The site on this PilZ domain-containing protein from Hyphomicrobiales poses a mixed chemical problem. Its strands and loops set nonpolar side chains among histidines and charges of both signs, so a binder has to cover greasy surface without stranding polar groups. The binder is a nanobody, and each chain is numbered sequentially, without an antibody numbering scheme.

Target sequence: MEPARTPVERRLSNRTRCSHLAEIKIGANVTIHAIVKDLSGGGAKIQLPRDAWMPRSFVLSIPDKLLYQQAICRWRRGDFAGLEFVADQP

Starting nanobody: DVQLVESGGGVVQPGGSLRLSCVASGYTSGFLFMGWYRQAPGKEREKVAHITGDGDTYYADSAKGRFTISRDESKNTVYLQMNSLRPEDTAAYYCRAIVRGSIRDYWGQGTLVTVSS

Computed backbone of the complex, before any changes:
């Protein structure tokens, strides 16, 4: 029996305001910290210093939510960045 | 550079209260994040509560309704008011901070809280 998508899974794409600590892991040795301000099934808005370096593509870890997602930075503006969650590369 | 100093730990009876303080020195730009974590013997370190630079708060389920995090923005100090303490709250309590303009986190050395009769 295969799991099916539920109405709850569709509503998880709605944005939810939050204040979770996020970790942007770059290889084995570097972690950049940010604060998640909005979270949905498809992406997140994060806050980090405008001069902090961040790659375009990375794994986003949100320990409070047990979330570990490949993400792409779609935009950066001021102390904020918009992220899209993407599937793992084939 | 930033140093975090915790205080306010001690021994209390079940049902008692303590207020922990974490003072950050060596930095004045404010914080993106300050939080309290704890580690009991034989257990993994766990988050208790945090407050962000914008004032948003988060509480672990074990802390909700009993603990309150707050900050004095003018003094780079965060507090954890712990009420209705229970023996399972016995742990070393650690302050963690991420300051504005830094990509790393900072940890204090901890303050011990013991709840026993």
């Amino acid at each position: 029996m295969e799991p099916a998508r539920t109405p709850v899974e569709r509503r998880l794409s709605n944005r939810t305001r939050c204040s979770h600590l996020a970790e942007i892991k770059i290889g084995a040795n570097v972690t950049i910290h940010a604060i998640v301000k909005d979270l949905s099934g498809g992406g997140a808005k994060i806050q980090l210093p405008r001069d902090a370096w961040m790659p375009r593509s990375f794994v986003l870890s949100i320990p409070d939510k047990l979330l570990y997602q490949q993400a792409i930075c779609r935009w950066r503006r001021g102390d904020f960045a918009g992220l899209e969650f993407v599937a793992d590369q084939p | 550079d930033v140093q975090l100093v915790e205080s306010g730990g001690g021994v209390v009876q079940p049902g008692g209260s303590l207020r922990l303080s974490c003072v950050a020195s060596g930095y004045t730009s404010g914080f993106l994040f300050m939080g309290w974590y704890r580690q009991a013997p034989g257990k993994e370190r766990e988050k208790v509560a945090h407050i962000t630079g914008d004032g948003d708060t988060y509480y672990a389920d074990s802390a909700k309704g009993r603990f309150t995090i707050s900050r004095d923005e003018s003094k780079n100090t965060v507090y954890l008011q712990m009420n209705s303490l229970r023996p399972e709250d016995t742990a070393a309590y650690y302050c963690r901070a991420i300051v504005r303009g830094s990509i790393r986190d900072y940890w204090g050395q901890g303050t011990l809280v013991t709840v026993s009769s």

All structures and outcomes here are model predictions, and experiments might show something different. Each round edits the incumbent, the best design so far, and is judged against it.

## Round 1: Asp105Tyr

Asp105Tyr, in CDR3, is likely a setback for binding. The aspartate rests against target His33, whereas the tyrosine variant cannot be placed on the target with confidence. A bulky ring may fit poorly here, though there are no new contacts to check that against.

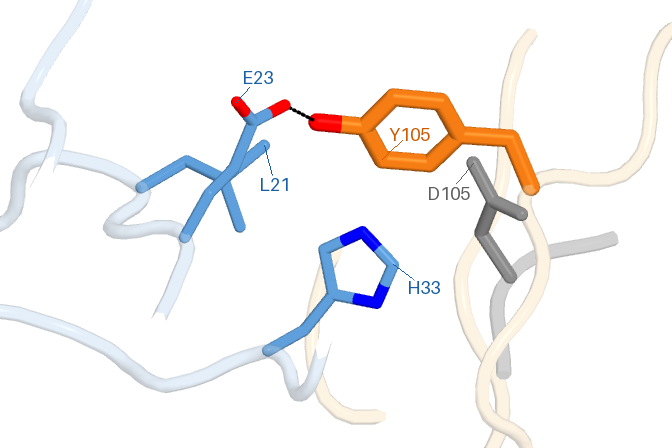
Asp105Tyr near target Leu21, Glu23 and His33, with the old side chain gray, the new one orange and target residues blue. Only one of the repeated predictions is pictured each time, with dashes for its possible hydrogen bonds; only those that persist from model to model count as bonds in the text.

## Round 2: Leu32Phe, Arg96Ser, Ile103Leu

The binder is modified through Leu32Phe in CDR1 and Arg96Ser and Ile103Leu in CDR3, and its predicted affinity holds about steady. Leu32 only grazes the target, while the larger phenylalanine lies against target Ala34, Ile35, Gln47, Leu48 and Pro49. Leu103 keeps the backbone hydrogen bond to target His33 and adds packing on Ile32, Pro49 and Ala52. Ser96 loses the arginine's hydrogen bond to that histidine. Gains and losses may cancel, and the incumbent stays.

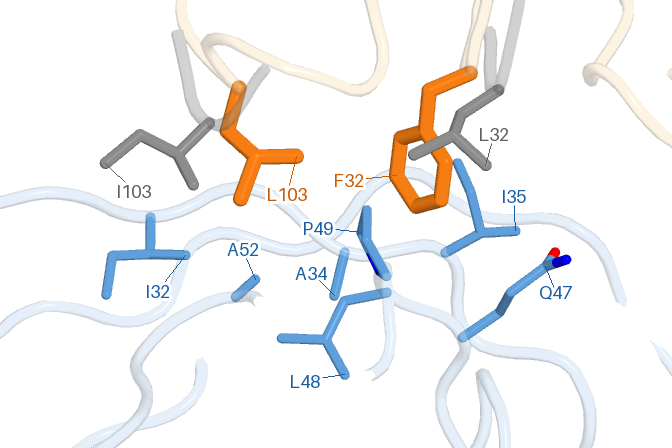
Leu32Phe and Ile103Leu with target Ile32, Ala34, Ile35, Gln47, Leu48, Pro49 and Ala52.

## Round 3: Arg96Thr

With Arg96Thr, the binder is expected to bind less tightly. Arg96 hydrogen-bonds to target His33, and the threonine variant has no reliable pose. Lost reach is a possible cause, but the similarly short serine is tolerated in round 2, perhaps helped by its companion edits.

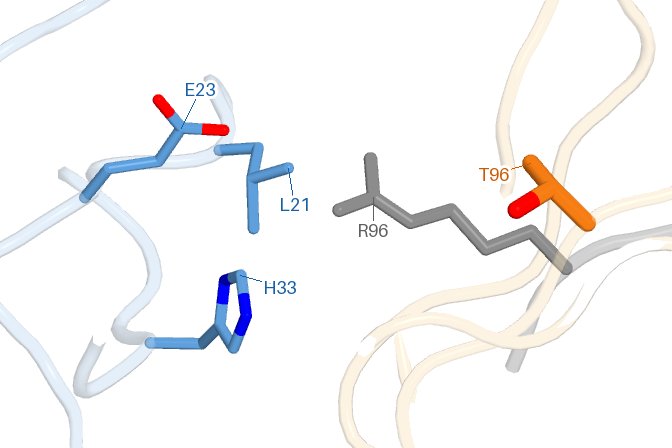
Arg96Thr near target Leu21, Glu23 and His33.

## Round 4: Leu32Lys, Arg104Gly

The predicted effect of Leu32Lys with the CDR3 edit Arg104Gly is roughly neutral. Lys32 trades the leucine's faint contacts for a hydrogen bond to the backbone of target His33. Gly104 gives up a marginal touch on that histidine, and binder Arg96 and Ile103 lose their hydrogen bonds to it. The new bond may offset these losses, and neither edit is kept.

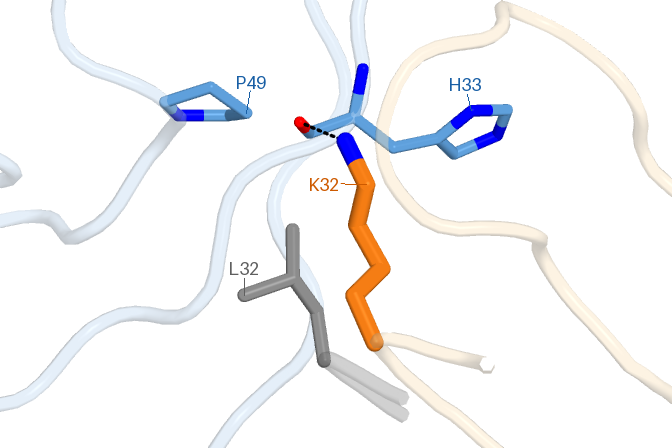
Leu32Lys with target His33 and Pro49.

## Round 5: His50Thr, Asp56Phe

Taken together, His50Thr and Asp56Phe in CDR2 appear to disfavor binding in the model. In the incumbent, His50 hydrogen-bonds to target Ser19, backbone included, while Asp56 sits against that serine and forms a salt bridge with target Lys37. The variant yields no trustworthy pose. Disrupting this polar network is a plausible cause, but neither edit can be singled out.

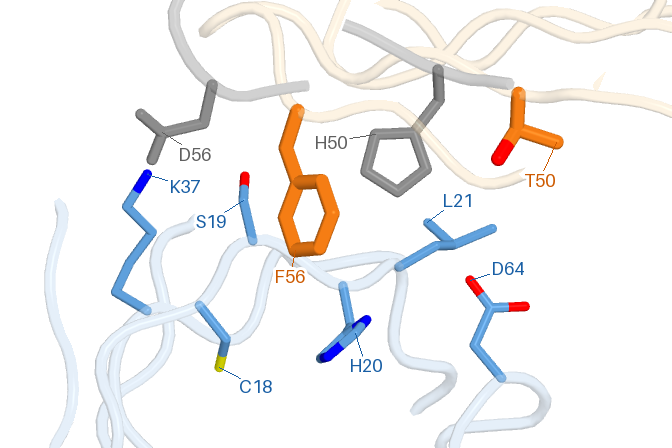
His50Thr and Asp56Phe near target Ser19, His20, Leu21 and Lys37.

## Round 6: Leu32Phe, Gly101Tyr

Leu32Phe with the CDR3 edit Gly101Tyr greatly strengthens predicted binding. Phe32 spreads over target His33, Ala34, Ile35, Gln47 and Leu48, and Tyr101 lies on target Pro49, which the glycine only brushes. Burying this surface under aromatic rings plausibly outweighs the loss of binder Phe33's contact with target Ile35, and of the Arg96 and Asp105 contacts with target His33. The credit belongs to the pair, and both enter the new incumbent.

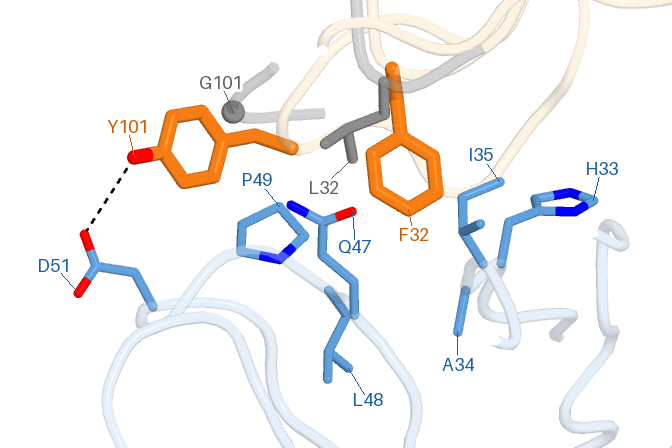
Leu32Phe and Gly101Tyr with target His33, Ala34, Ile35, Gln47, Leu48 and Pro49.

## Round 7: Thr52Phe, Ile103Ser

Thr52Phe in CDR2 with Ile103Ser is likely a large setback. Phe52 extends the threonine's contact with target Ile35 to Ser19, His20 and Leu21, while position 103 remains marginal. However, binder Phe32 comes off target Gln47 and Leu48, and binder Arg100 loses its salt bridge to target Asp79. The local gain seems to cost contacts across the interface.

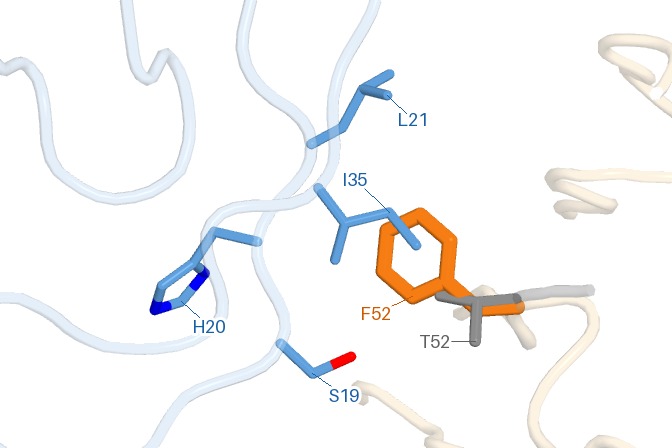
Thr52Phe with target Ser19, His20, Leu21 and Ile35.

## Round 8: Thr52Phe, Tyr58Ser, Ile103Ser

The binder is modified through Thr52Phe, Ile103Ser and the CDR2 edit Tyr58Ser, and its predicted affinity rises. Ser58 largely gives up the tyrosine's packing on target His20 and Asp64, and the pose shifts. Phe52 covers target Ser19, His20 and Ile35, while Ser103 meets target Ala52 and makes a backbone hydrogen bond to Asp51. Binder Phe32 leaves target residues 33 to 35 and reaches Asp79, binder Phe33 regains Ile35, and binder His50 settles on Leu21.

Only Tyr58Ser separates this variant from round 7, so it makes the difference in this background, perhaps by relieving crowding between two rings near target His20. All three edits carry forward.

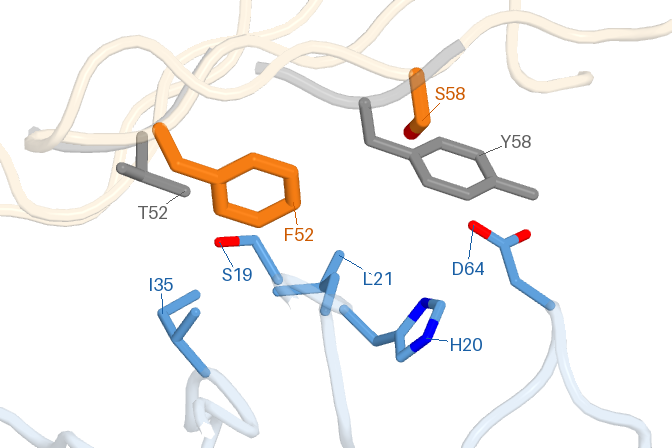
Thr52Phe and Tyr58Ser with target Ser19, His20, Leu21, Ile35 and Asp64.

## Round 9: Ile98Leu, Tyr101Ser

With Ile98Leu and Tyr101Ser in CDR3, the binder is expected to bind about as tightly. Leu98 keeps target His33 and swaps Pro49 for Ile35. Ser101 loses the tyrosine's packing on target Arg50, and binder Arg100 and Ser103 lose backbone hydrogen bonds to that loop. Framework Lys47 gains packing on target Asp64, which may compensate. Tyr101 looks replaceable in this combination, but the incumbent stays.

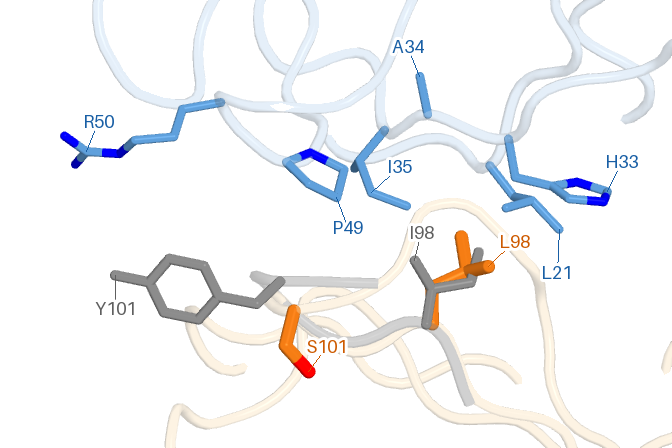
Ile98Leu and Tyr101Ser near target His33, Ile35, Pro49 and Arg50.

## Round 10: Asp56Gln

The effect of Asp56Gln on predicted binding is a reduction. The longer, neutral glutamine still touches target Ser19 but loses the hydrogen bond, and binder Asp54 forms one instead. Binder Ile98 also leaves target Pro49, and Arg100 loses contacts with target Arg50 and Asp79. A short carboxylate may seat CDR2 in a way that also positions CDR3.

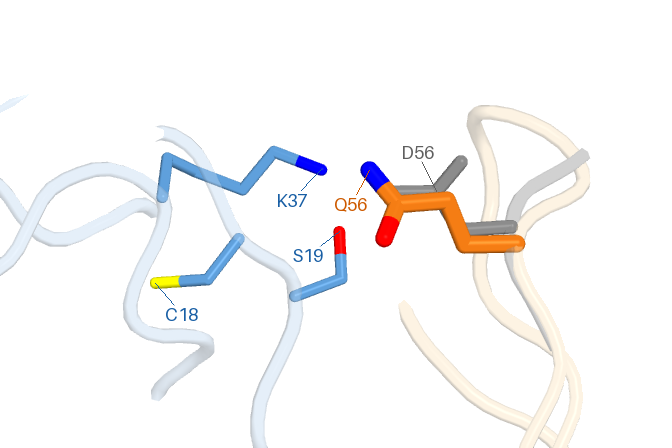
Asp56Gln with target Cys18, Ser19 and Lys37.

## Round 11: Phe52Tyr, Arg96Leu, Ile98Ser

As a group, Phe52Tyr, Arg96Leu and Ile98Ser appear to disfavor binding strongly in the model. The incumbent has Phe52 on target Ser19, His20 and Ile35, Arg96 hydrogen-bonded to His33, and Ile98 against His33 and Pro49. No dependable pose emerges for the variant. Hydroxyls at two packing positions and the loss of a hydrogen-bond donor could each contribute.

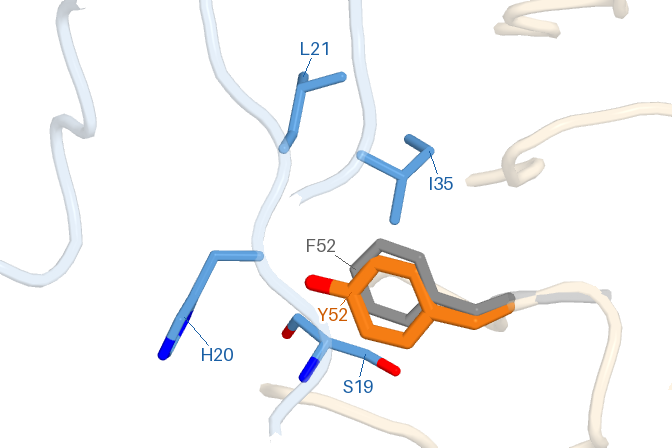
Phe52Tyr, with the variant laid onto the earlier design's pose, near target Ser19, His20, Leu21 and Ile35.

## Round 12: Ser102Arg

Ser102Arg, in CDR3, leaves predicted binding essentially unchanged. Both side chains only skim target Pro49 and Asp51, and the arginine forms no salt bridge with that aspartate. Binder Asp105 loses a hydrogen bond to target His33 at no evident cost. The position seems peripheral, and the serine stays.

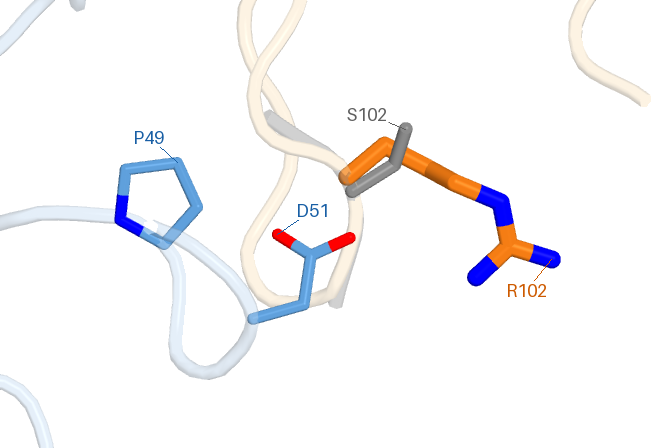
Ser102Arg with target Pro49 and Asp51.

## Round 13: Val99Phe

Val99Phe, in CDR3, is likely an improvement in binding. Valine and phenylalanine alike make only glancing contact with target Pro49, so the contacts do not explain the gain. An effect on the loop's own shape is possible but unproven. Phe99 joins the incumbent.

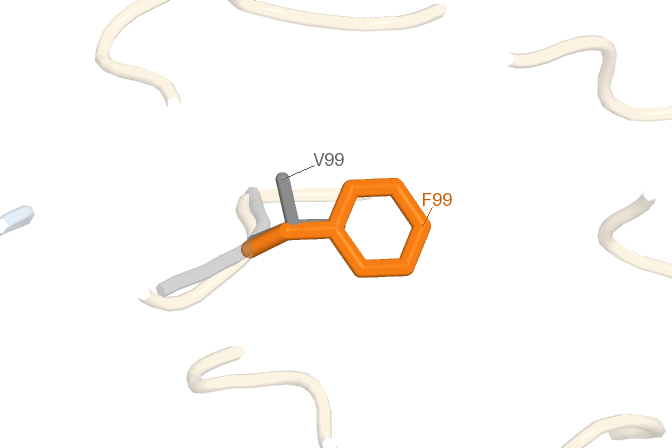
Val99Phe, with no target residue close enough to be drawn.

## Round 14: Arg100Ile

The binder is modified through Arg100Ile in CDR3, and its predicted affinity falls sharply. Arg100 packs against target Asp79, forms a salt bridge with it, and shares a backbone hydrogen bond with target Arg50, despite their like charges. Isoleucine keeps none of this and merely grazes target Pro49. Binder Phe32, Phe33 and Ile98 also lose contacts, suggesting that the long, charged side chain anchors the surrounding interface.

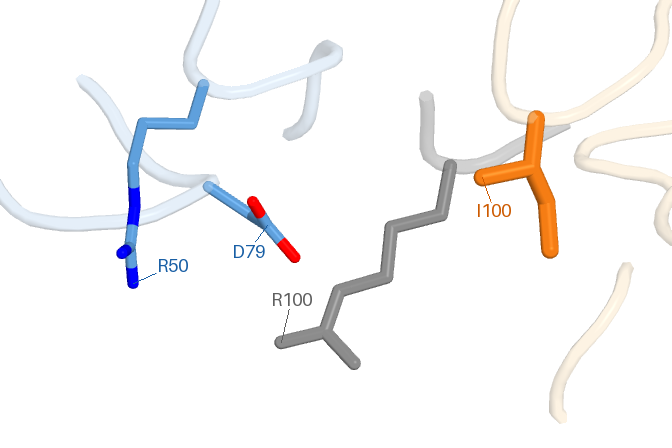
Arg100Ile with target Arg50 and Asp79.

## Round 15: Asp54Glu, Ser58His

With Asp54Glu and Ser58His in CDR2, the binder is expected to bind far less tightly. Glu54 keeps the charge but loses the salt bridge to target Lys37. His58 presses on target Ser19, where the serine only brushes Asp64. The pose shifts, moving binder His50 from target Leu21 to Ser19, Phe52 off Ser19, and Phe32 from Asp79 to Ile35. Either the longer acid or renewed bulk at 58 could be responsible.

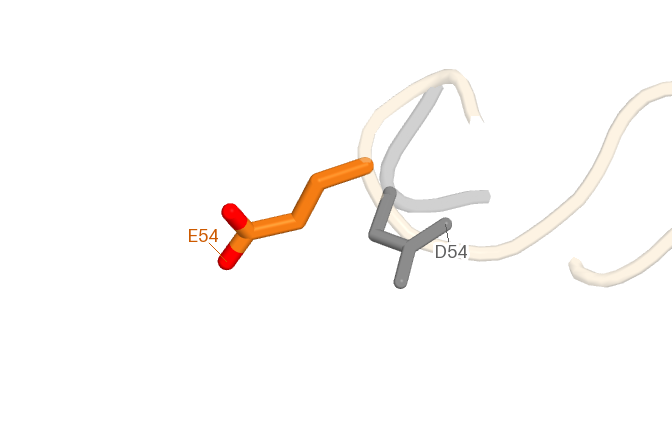
Asp54Glu, with the old binder laid onto the new pose and no target residue close enough to be drawn.

## Round 16: Phe33Tyr, Ile98Asn

The predicted effect of Phe33Tyr in CDR1 with Ile98Asn is a large reduction in binding. Tyr33 holds target Leu21 but loses Ile35. Asn98 gives up the isoleucine's packing on target His33 and Pro49, keeping only a faint touch on the histidine. Binder Phe32 slides from target Gln47 and Asp79 toward residues 33 to 35, and Arg100 loses its backbone bond to target Arg50. Added polarity probably suits this patch poorly, though the edits cannot be separated.

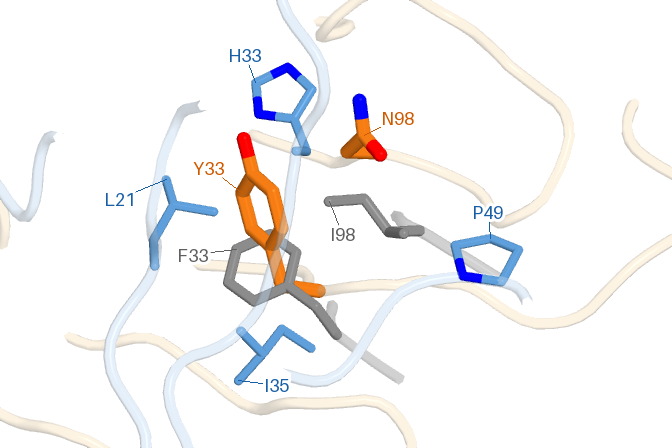
Phe33Tyr and Ile98Asn with target Leu21, His33, Ile35 and Pro49.

## Round 17: Phe32Leu, Arg100Val, Ser103Glu

Taken together, Phe32Leu, Arg100Val and Ser103Glu appear to disfavor binding in the model. Leu32 retains target Gln47, Leu48 and Pro49 but misses Asp79. Val100 loses the salt bridge to that aspartate and the backbone bond to target Arg50. Glu103 stays on target Ala52, leaves Pro49 and Asp51, and hydrogen-bonds to the backbone of Trp53. Given round 14, losing the arginine is the leading suspect.

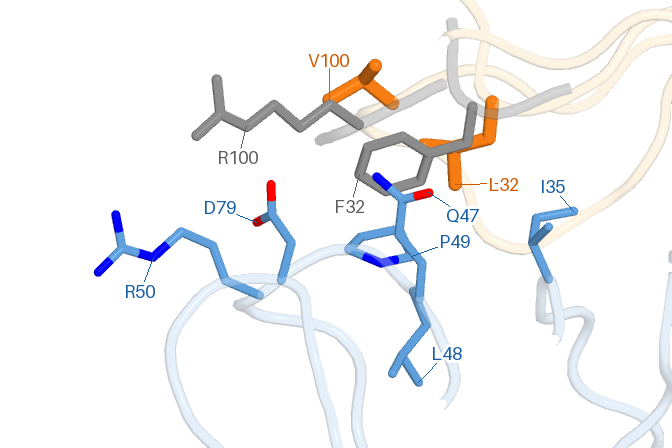
Phe32Leu and Arg100Val near target Gln47, Leu48, Pro49, Arg50 and Asp79.

## What this target wants

The best design overall comes from round 13 and carries Leu32Phe, Thr52Phe, Tyr58Ser, Val99Phe, Gly101Tyr and Ile103Ser. It is predicted to bind far better than the start, with a confidently modelled interface.

Final nanobody: DVQLVESGGGVVQPGGSLRLSCVASGYTSGFFFMGWYRQAPGKEREKVAHIFGDGDTSYADSAKGRFTISRDESKNTVYLQMNSLRPEDTAAYYCRAIFRYSSRDYWGQGTLVTVSS

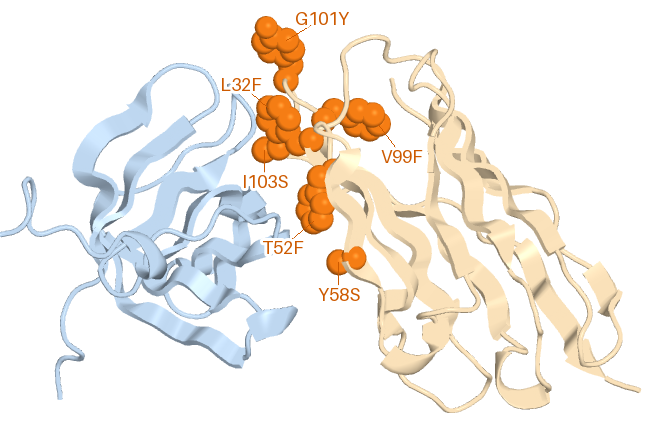
The whole final complex, with the target pale blue, the binder pale orange and side chains that differ from the start as orange spheres.

The predictions favor a nonpolar center: binder Phe32 against target Gln47 to Pro49, Phe33 on Leu21 and Ile35, Phe52 on Ser19, His20 and Ile35, and an aliphatic residue at 98 beside His33. Phe52 is favored when binder position 58 is small, and Phe99 helps for reasons the contacts leave open.

Around that center they favor specific polar partners: binder Arg100 for target Asp79, Asp56 for Ser19, Asp54 for Lys37, and Asp105 for His33. The first two have the clearest support from single edits. Framework Lys47 also pairs with target Asp64, but is untested. Binder positions 101 and 102 look more forgiving.

The predictions argue against branched nonpolar residues at binder position 100, glutamine at 56, threonine at 96 and tyrosine at 105. On the weaker evidence of combined edits, they also discourage added polarity at 33, 52 and 98, a longer acid at 54, and a ring at 58 alongside Phe52.